Side-chain substitutions in a nanobody designed against a Mycoplasma single-stranded DNA-binding protein

A protein surface that mixes charged groups with exposed hydrocarbon poses a chemical problem: a binder must cover the nonpolar patches while finding partners for the polar groups it displaces from water. The site considered here was such a surface, formed by strands and loops of a single-stranded DNA-binding protein from an unclassified Mycoplasma.

Target sequence: MVNQVFLIGRLVRNPELFETANKTEVAKITLAIQKGYKNQDGIYEVDYINCTLWRGIAKSICDYCKKGDTIAVRGKLESNRYEKDGKMVYSTDVIAEKISFISSKKEEIKKEIE

Starting nanobody sequence: DVQLVESGGGVVQPGGSLRLSCVASGYPFSDLAMGWYRQAPGKEREKVAHIDPLGVTGYADSAKGRFTISRDESKNTVYLQMNSLRPEDTAAYYCRALNVPRLLPYWGQGTLVTVSS

Backbone model:
């Protein structure tokens, strides 16, 4: 059985570290991933993909990444369902298993200044 | 819920300029992907330009070189600077916000732009 996803994109906001009721660290991020093709108006649209990071990788992304950084995510898809306002909500979530730092806005700004 | 208020429309001669403004409220502006759309009478609404939370812009072919989208985080405002206006730019212009984490779209009421001789 195979369940794998690979994403490369830019963080649209600073990562924030949270703690669940069970004291588990979690971070939720959104990656901006530009489409490889133009729409009917000649525009490359952007996919915004939400990812959930747990424990050590959640802390790592919060310690080392900021808005605008390019990262690679290797993970899996999880199906979830929960009740909200009396209705069942179904989602497919990206769960990160490994992250790689591709570029840093801080390093890019530093190079441009120096 | 995101609320959007456009302004800056009006009547101008061909070759003229206008700057449209759209003030967003009810949600953190830094999390909004913003865009401008237009709809001429009897035509479908079309995308003109967008600017995302990272400041990355995109322009429709009809707008490239003439229009500039920008955002001011301190004023929660997105702008569309329209230069070298042509009669075919006559339309209602709409601001659109996309709540990036939740992917929910919101629309303004529109502002009219008329380019006539």
């Amino acid at each position: 059985m195979v369940n794998q996803v690979f994403l490369i994109g830019r963080l649209v906001r600073n990562p924030e570290l949270f703690e669940t009721a069970n004291k588990t660290e979690v971070a939720k991020i959104t990656l901006a991933i530009q489409k490889g093709y133009k729409n009917q108006d000649g525009i490359y649209e952007v996919d915004y993909i939400n990812c959930t990071l747990w424990r050590g990788i959640a802390k790592s992304i919060c310690d080392y990444c900021k808005k605008g950084d390019t990262i690679a995510v290797r993970g899996k898809l999880e199906s979830n369902r929960y009740e909200k306002d009396g209705k069942m909500v179904y989602s497919t979530d990206v769960i990160a298993e490994k992250i790689s730092f591709i570029s840093s806005k801080k390093e890019e700004i530093k190079k441009e200044i120096e | 819920d995101v609320q959007l208020v456009e302004s800056g429309g009006g009547v101008v001669q061909p070759g003229g300029s206008l700057r449209l403004s759209c003030v967003a409220s009810g949600y953190p502006f830094s999390d909004l992907a913003m865009g401008w759309y237009r709809q001429a009478p009897g035509k479908e609404r079309e995308k003109v330009a967008h600017i995302d939370p990272l400041g990355v812009t995109g322009y429709a072919d009809s707008a490239k070189g003439r229009f500039t989208i920008s955002r001011d985080e301190s004023k929660n405002t997105v702008y569309l600077q329209m230069n070298s206006l042509r009669p075919e730019d006559t339309a209602a212009y709409y601001c659109r916000a996309l709540n990036v984490p939740r992917l929910l779209p919101y629309w303004g009421q529109g502002t009219l732009v008329t380019v006539s001789s």

Residues were numbered sequentially along each chain, without an antibody numbering scheme. All structures were computed, and each effect reflects how a modelled interface scored rather than any measurement.

In the starting model, the nanobody's Ala33, Leu98, Val100 and Leu103 gathered around target Tyr48. Its Asp31 paired with target Arg13, its Leu54 lay against target Arg10, Val12 and Lys67, and its framework met the target loop bearing Asp41 and Ile43. Every substitution was made in the nanobody, and each mutant was compared with the baseline, the best design up to that point.

G58N in CDR2, combined with L103G in CDR3, was predicted to be strongly deleterious. Gly58 had only grazed target Ile43, whereas Leu103 had rested on target Tyr48. The mutant could not be placed reliably on the target. Loss of cover on the ring or loss of glycine's backbone freedom at position 58 could have been responsible.

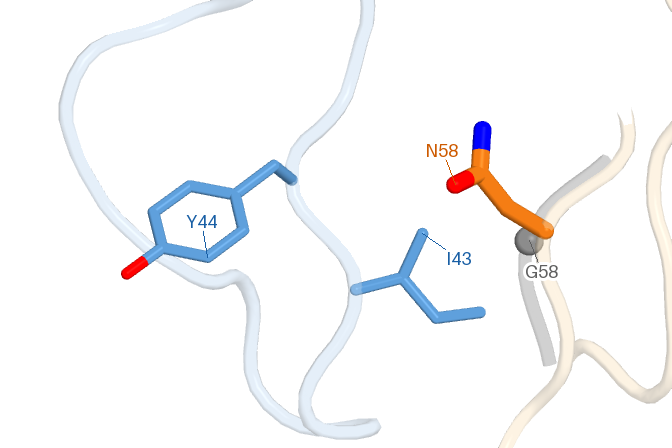
G58N beside target Ile43 and Tyr44, with the old side chain in gray, the new one in orange and target residues in blue. In every panel, a dashed line is a polar contact in that particular model; the description keeps to bonds found in a majority of the models.

The mutant carrying S30W in CDR1 and L54I in CDR2 scored below the baseline. Ser30 had brushed target Lys67, and the much larger tryptophan still only skimmed Lys67 and Val12. Ile54 kept target Arg10 and Val12 but exchanged Lys67 for Leu11 and Gly68. Isoleucine branches closer to the backbone than leucine and may have fitted less well, although its effect was not isolated.

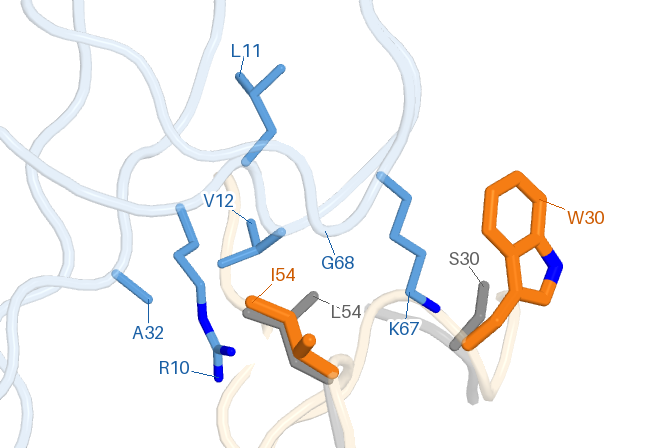
L54I and S30W with target Arg10, Leu11, Val12, Lys67 and Gly68.

Pairing L54F in CDR2 with V100I in CDR3 was expected to hurt severely. Leu54 and Val100 had both touched target Val12, with Val100 also meeting Thr30 and Tyr48. No dependable pose emerged after both were enlarged. Crowding near target Val12 was plausible but could not be assigned to either substitution.

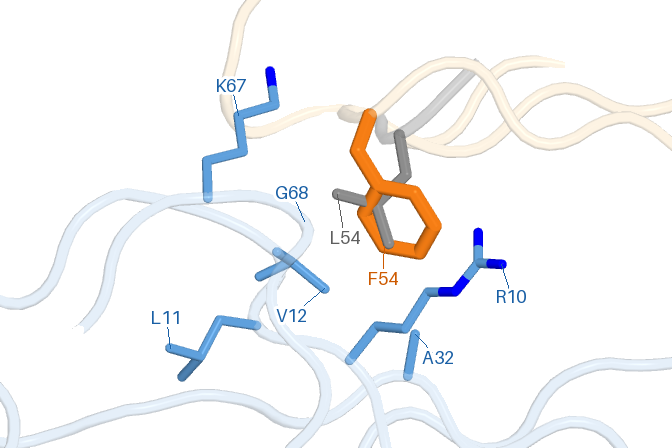
L54F among target Arg10, Val12, Lys67 and Gly68.

L103Q, alone in CDR3, was predicted to be beneficial. Like leucine, glutamine lay against target Tyr48, but it also formed a hydrogen bond to that residue's backbone. Framework Ala60 additionally came into contact with target Asp41. Glutamine probably suited this strand because its methylene groups could provide packing while its amide satisfied an exposed backbone group. L103Q entered the baseline.

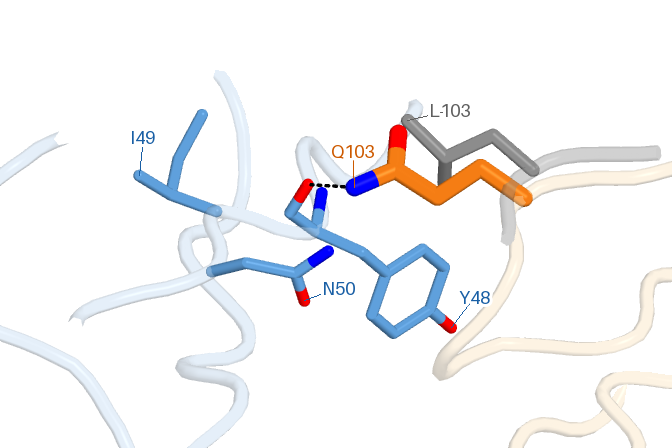
L103Q next to target Tyr48, Ile49 and Asn50.

The CDR3 substitutions V100P and Q103G together scored below this baseline. Pro100 retained target Tyr48 and made a backbone hydrogen bond to Arg13, but gave up valine's contacts with Val12 and Thr30. Gly103 had no persistent contact, forfeiting both the packing and the hydrogen bond of glutamine. The neighbouring Pro101 lost its backbone hydrogen bond to target Asn50 and shifted from Arg13 toward Thr30, suggesting a less favourable seating of the loop.

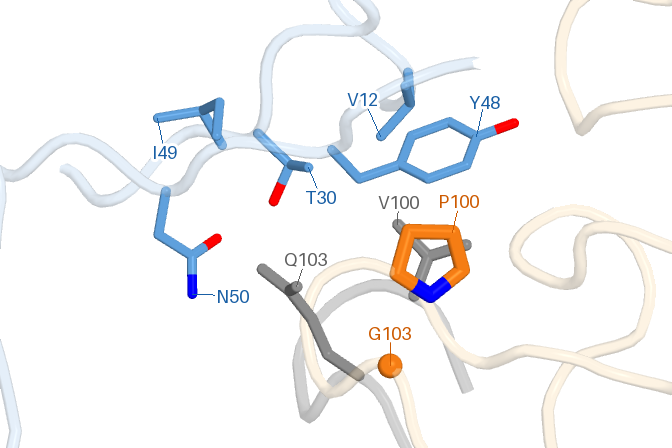
V100P and Q103G with target Val12, Thr30, Tyr48 and Asn50.

A strongly deleterious effect was predicted for A33V in CDR1 with D52Y in CDR2. Ala33 had sat against target Tyr48, and Asp52 had been at the fringe of the same residue. The mutant yielded no trustworthy complex. A branched side chain and an aromatic ring introduced together may have overfilled the space around target Tyr48.

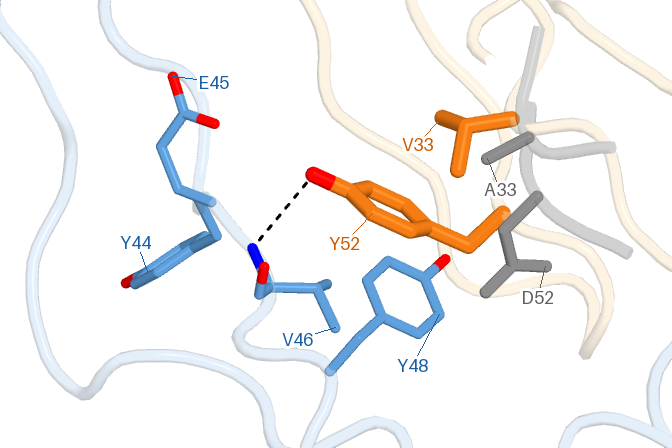
D52Y and A33V near target Val46 and Tyr48.

L54N in CDR2 was predicted to be neutral. Asparagine kept leucine's contacts with target Arg10 and Lys67 and lost Val12, which the nanobody's Pro53 now touched. It also hydrogen-bonded to the backbones of target Leu11 and Gly68, and through its own backbone to target Lys105. Similar in shape to leucine, it apparently traded nonpolar contact for polar interactions of comparable value. Leu54 was retained.

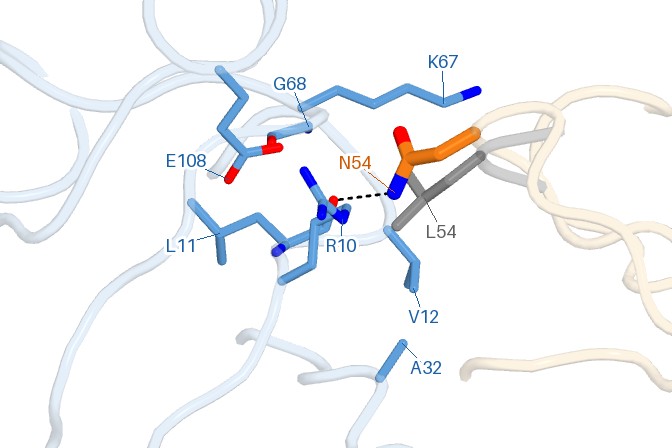
L54N with target Arg10, Leu11, Val12, Lys67 and Gly68.

T57R in CDR2 with Q103M in CDR3 was expected to hurt. Neither threonine nor arginine at position 57 engaged the target consistently. Methionine preserved packing on target Tyr48 but lacked the amide that had bonded to its backbone. That loss was the likelier explanation, and a new backbone hydrogen bond from the nanobody's Ser30 to target Lys67 did not rescue the mutant.

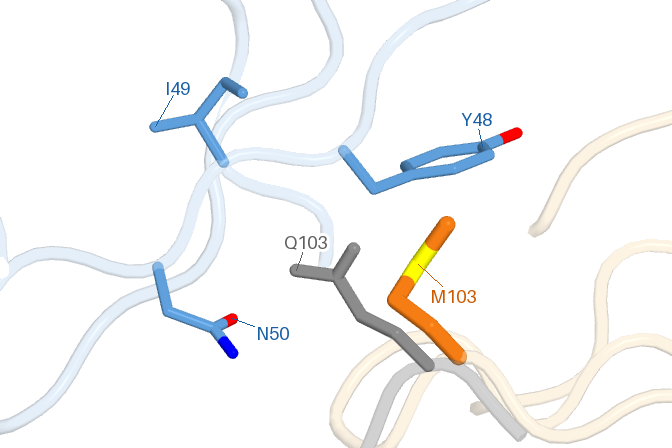
Q103M alongside target Tyr48, Ile49 and Asn50.

With D31P in CDR1 and V56L in CDR2, the design scored far below the baseline. Asp31 had formed a salt bridge with target Arg13, while Val56 had made only marginal contact with target Arg10. The mutant's placement was too uncertain to interpret. Proline removes the charge and constrains the backbone, making it the more obvious suspect, though it was not tested alone.

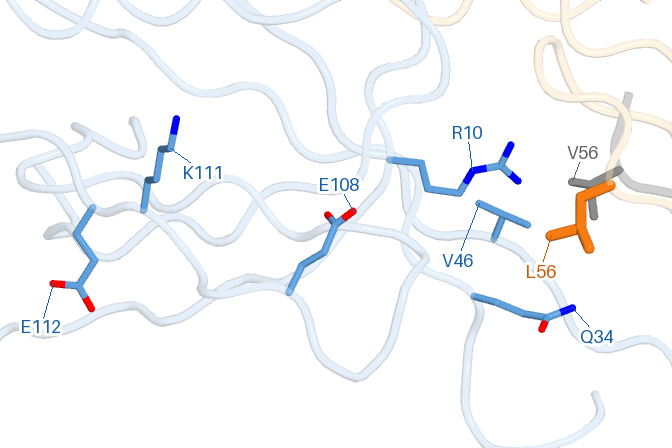
V56L near target Arg10, Gln34 and Val46.

The CDR2 pair L54D and V56W scored about level with the baseline. Asp54 replaced leucine's packing on target Arg10 with a salt bridge and lay against Lys67 and Gly68. Trp56 reached further than valine, covering target Arg10 and Gln34, and the nanobody's Asp52 gained a salt bridge to Arg10 and a hydrogen bond to Tyr48. However, positions 54 and 100 both lost target Val12, and Pro101 left target Arg13. Gains and losses seemed to cancel, and neither substitution was kept.

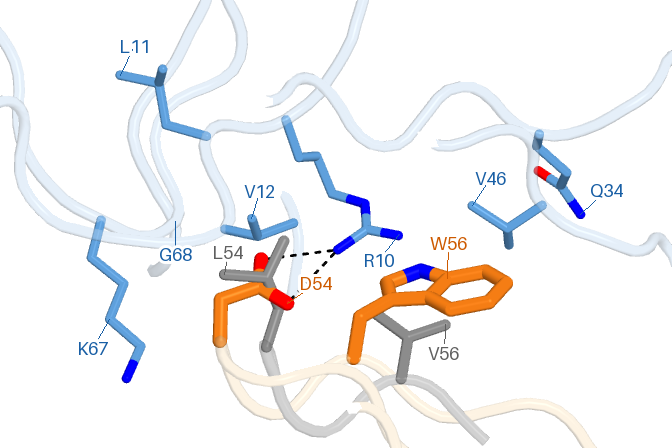
L54D and V56W with target Arg10, Val12, Gln34, Lys67 and Gly68.

L54Q in CDR2 was predicted to be strongly deleterious. Glutamine kept target Val12 and Lys67 and hydrogen-bonded to the backbone of Leu11. It lost leucine's packing on target Arg10, which instead formed a salt bridge with the nanobody's Asp52. These changes did not account for so large a penalty. Since asparagine had been tolerated, the extra methylene was a more likely cause than polarity itself.

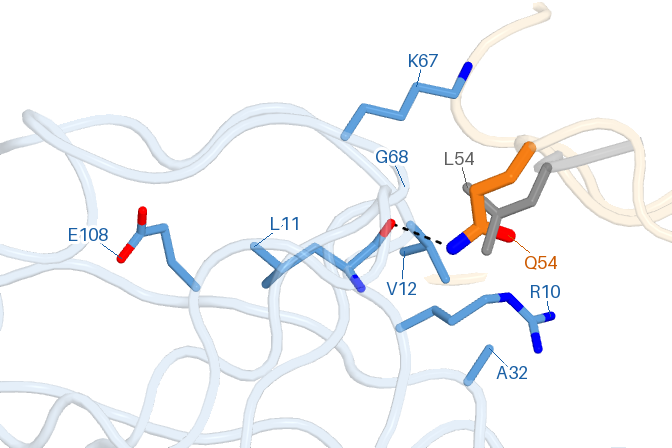
L54Q against target Arg10, Leu11, Val12 and Lys67.

A33Q in CDR1 together with Y59L in CDR2 scored above the baseline. Where alanine had simply touched target Tyr48, glutamine formed a hydrogen bond to it. Position 59 stayed peripheral to target Gly42 and Ile43 as either tyrosine or leucine. A polar partner for the tyrosine offered a reasonable explanation, but the two contributions were not separated. Both substitutions were carried forward.

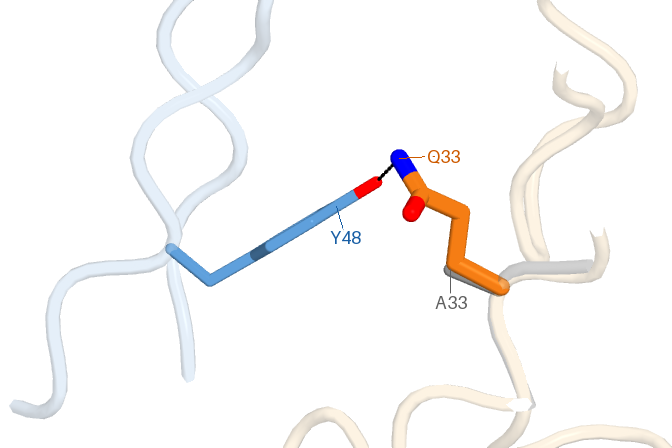
A33Q beside target Tyr48.

For D31E in CDR1, the predicted effect was neutral. Glutamate maintained the salt bridge with target Arg13 and added packing against it, while the nanobody's Ser30 gained a backbone hydrogen bond to target Lys67. The flexible arginine could apparently accommodate either length of acid, and Asp31 remained in the baseline.

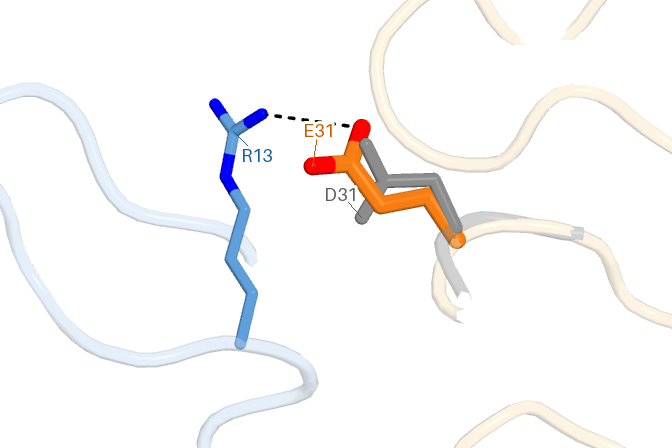
D31E with target Arg13.

D52W and L59M, both in CDR2, were expected to hurt substantially. In this baseline Asp52 hydrogen-bonded to target Tyr48, and Leu59 lay at the margin of target Gly42 and Ile43. No credible binding pose was obtained. As with the earlier tyrosine, a large ring at position 52 may have been hard to accommodate, although each ring came with a second substitution.

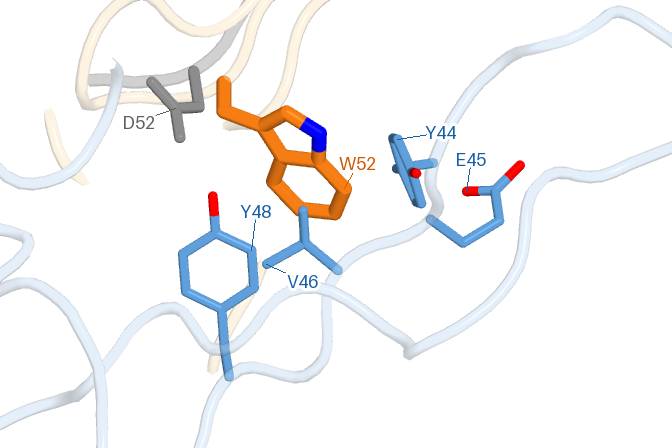
D52W near target Val46 and Tyr48.

A beneficial effect was predicted for H50F in CDR2 with P101V in CDR3. His50 had loosely bordered target residues Ile43 to Val46, whereas phenylalanine settled against Ile43 and Val46, aliphatic side chains well suited to a nonpolar ring. Val101 preserved proline's backbone hydrogen bond to target Asn50 and packed against Arg13. The nanobody's Leu54 also gained target Leu11. Either substitution could have contributed, and both joined the baseline.

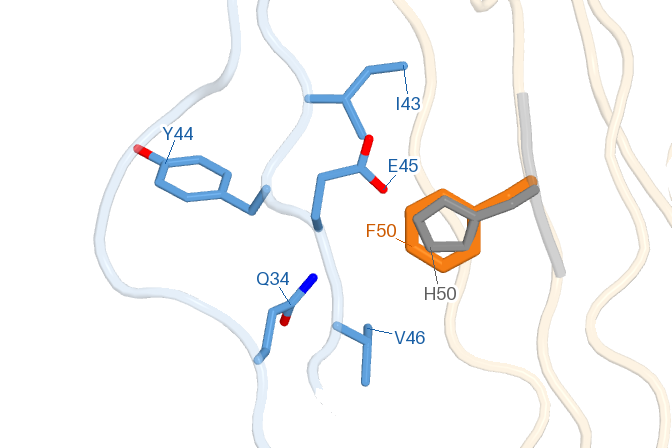
H50F with target Ile43, Tyr44, Glu45 and Val46.

V100F in CDR3 scored below the updated baseline. Phenylalanine kept valine's contacts with target Val12 and Tyr48 and added Thr30. Elsewhere, Gln103 ceased to pack on target Tyr48, and framework Ala60 withdrew from target Asp41. The larger ring may have made its own contact at the expense of the surrounding fit.

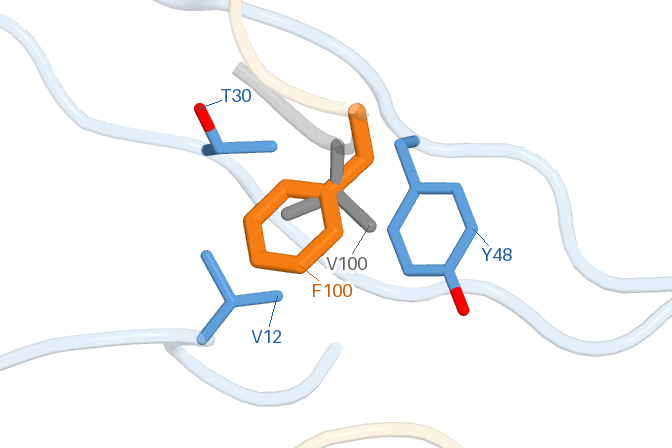
V100F among target Val12, Thr30 and Tyr48.

Combining D31E in CDR1 with L54Y in CDR2 was predicted to be highly deleterious. Glu31 again held the salt bridge to target Arg13. Tyr54 touched target Arg10 and Ala32 but abandoned leucine's contacts with Leu11, Val12 and Lys67, and the nanobody's Asp52 lost its hydrogen bond to target Tyr48. Because D31E alone had been neutral on an earlier baseline, the tyrosine was probably responsible.

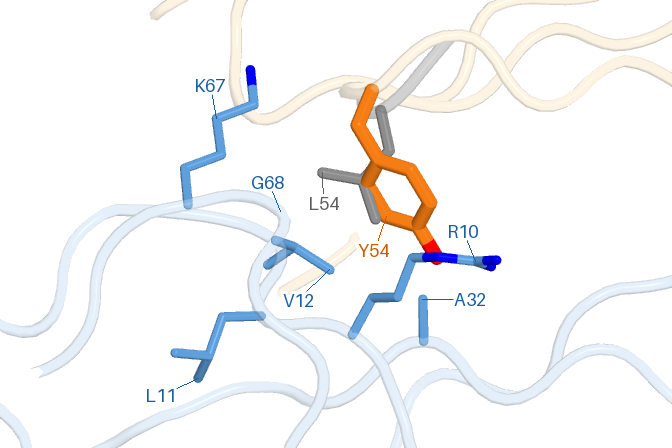
L54Y with target Arg10, Leu11, Val12, Ala32 and Lys67.

V100E in CDR3 scored far below the baseline. Glutamate stayed on target Tyr48 but lost Val12. The salt bridge between the nanobody's Asp31 and target Arg13 disappeared, as did the packing of Gln103 on target Tyr48. A carboxylate was probably ill suited to this nonpolar spot, and the disturbance appeared to extend into CDR1.

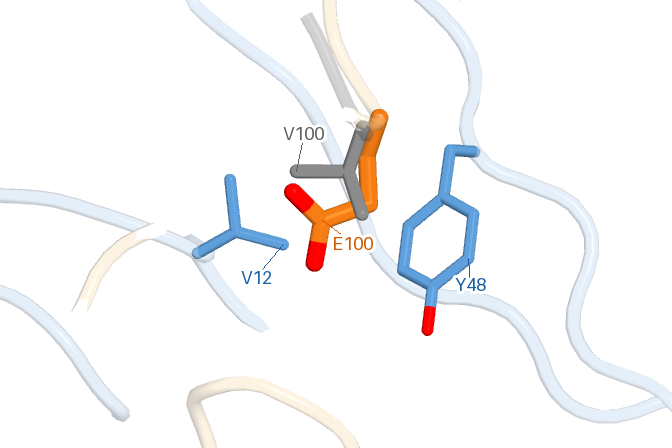
V100E beside target Val12 and Tyr48.

The best design overall carried A33Q, H50F, Y59L, P101V and L103Q. It scored far above the starting nanobody, and its interface was predicted with confidence.

Final nanobody sequence: DVQLVESGGGVVQPGGSLRLSCVASGYPFSDLQMGWYRQAPGKEREKVAFIDPLGVTGLADSAKGRFTISRDESKNTVYLQMNSLRPEDTAAYYCRALNVVRQLPYWGQGTLVTVSS

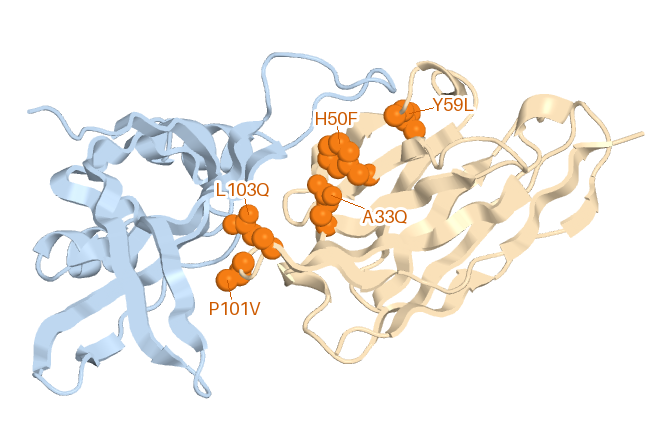
The final complex, with the target in pale blue, the nanobody in pale orange and side chains that differ from the start as orange spheres.

Taken together, the predictions favoured a binder that surrounded target Tyr48 with both packing and hydrogen bonds. Leu98 and Val100 supplied nonpolar contact, Gln33 and Asp52 supplied polar partners, and Gln103, the only substitution shown to score higher on its own, did both. The preferred design also placed an acid at position 31 opposite target Arg13, a nonpolar ring at position 50 over target Ile43 and Val46, and valine at position 101 with its backbone bonded to target Asn50. Framework Lys47, Ala60 and Asp61 held the target loop from Asp41 to Glu45. Position 54, beside target Arg10, Val12 and Lys67, appeared to need a leucine-like shape, with asparagine tolerated alone and aspartate tolerated alongside Trp56.

The predictions argued against glutamine or an aromatic ring at position 54, and against phenylalanine or glutamate in place of the compact, nonpolar Val100. On weaker evidence from paired substitutions, they also disfavoured large rings at position 52, proline at position 31 and removal of the amide at position 103. Added contacts alone were no guarantee of a predicted gain, particularly when existing ones were lost nearby.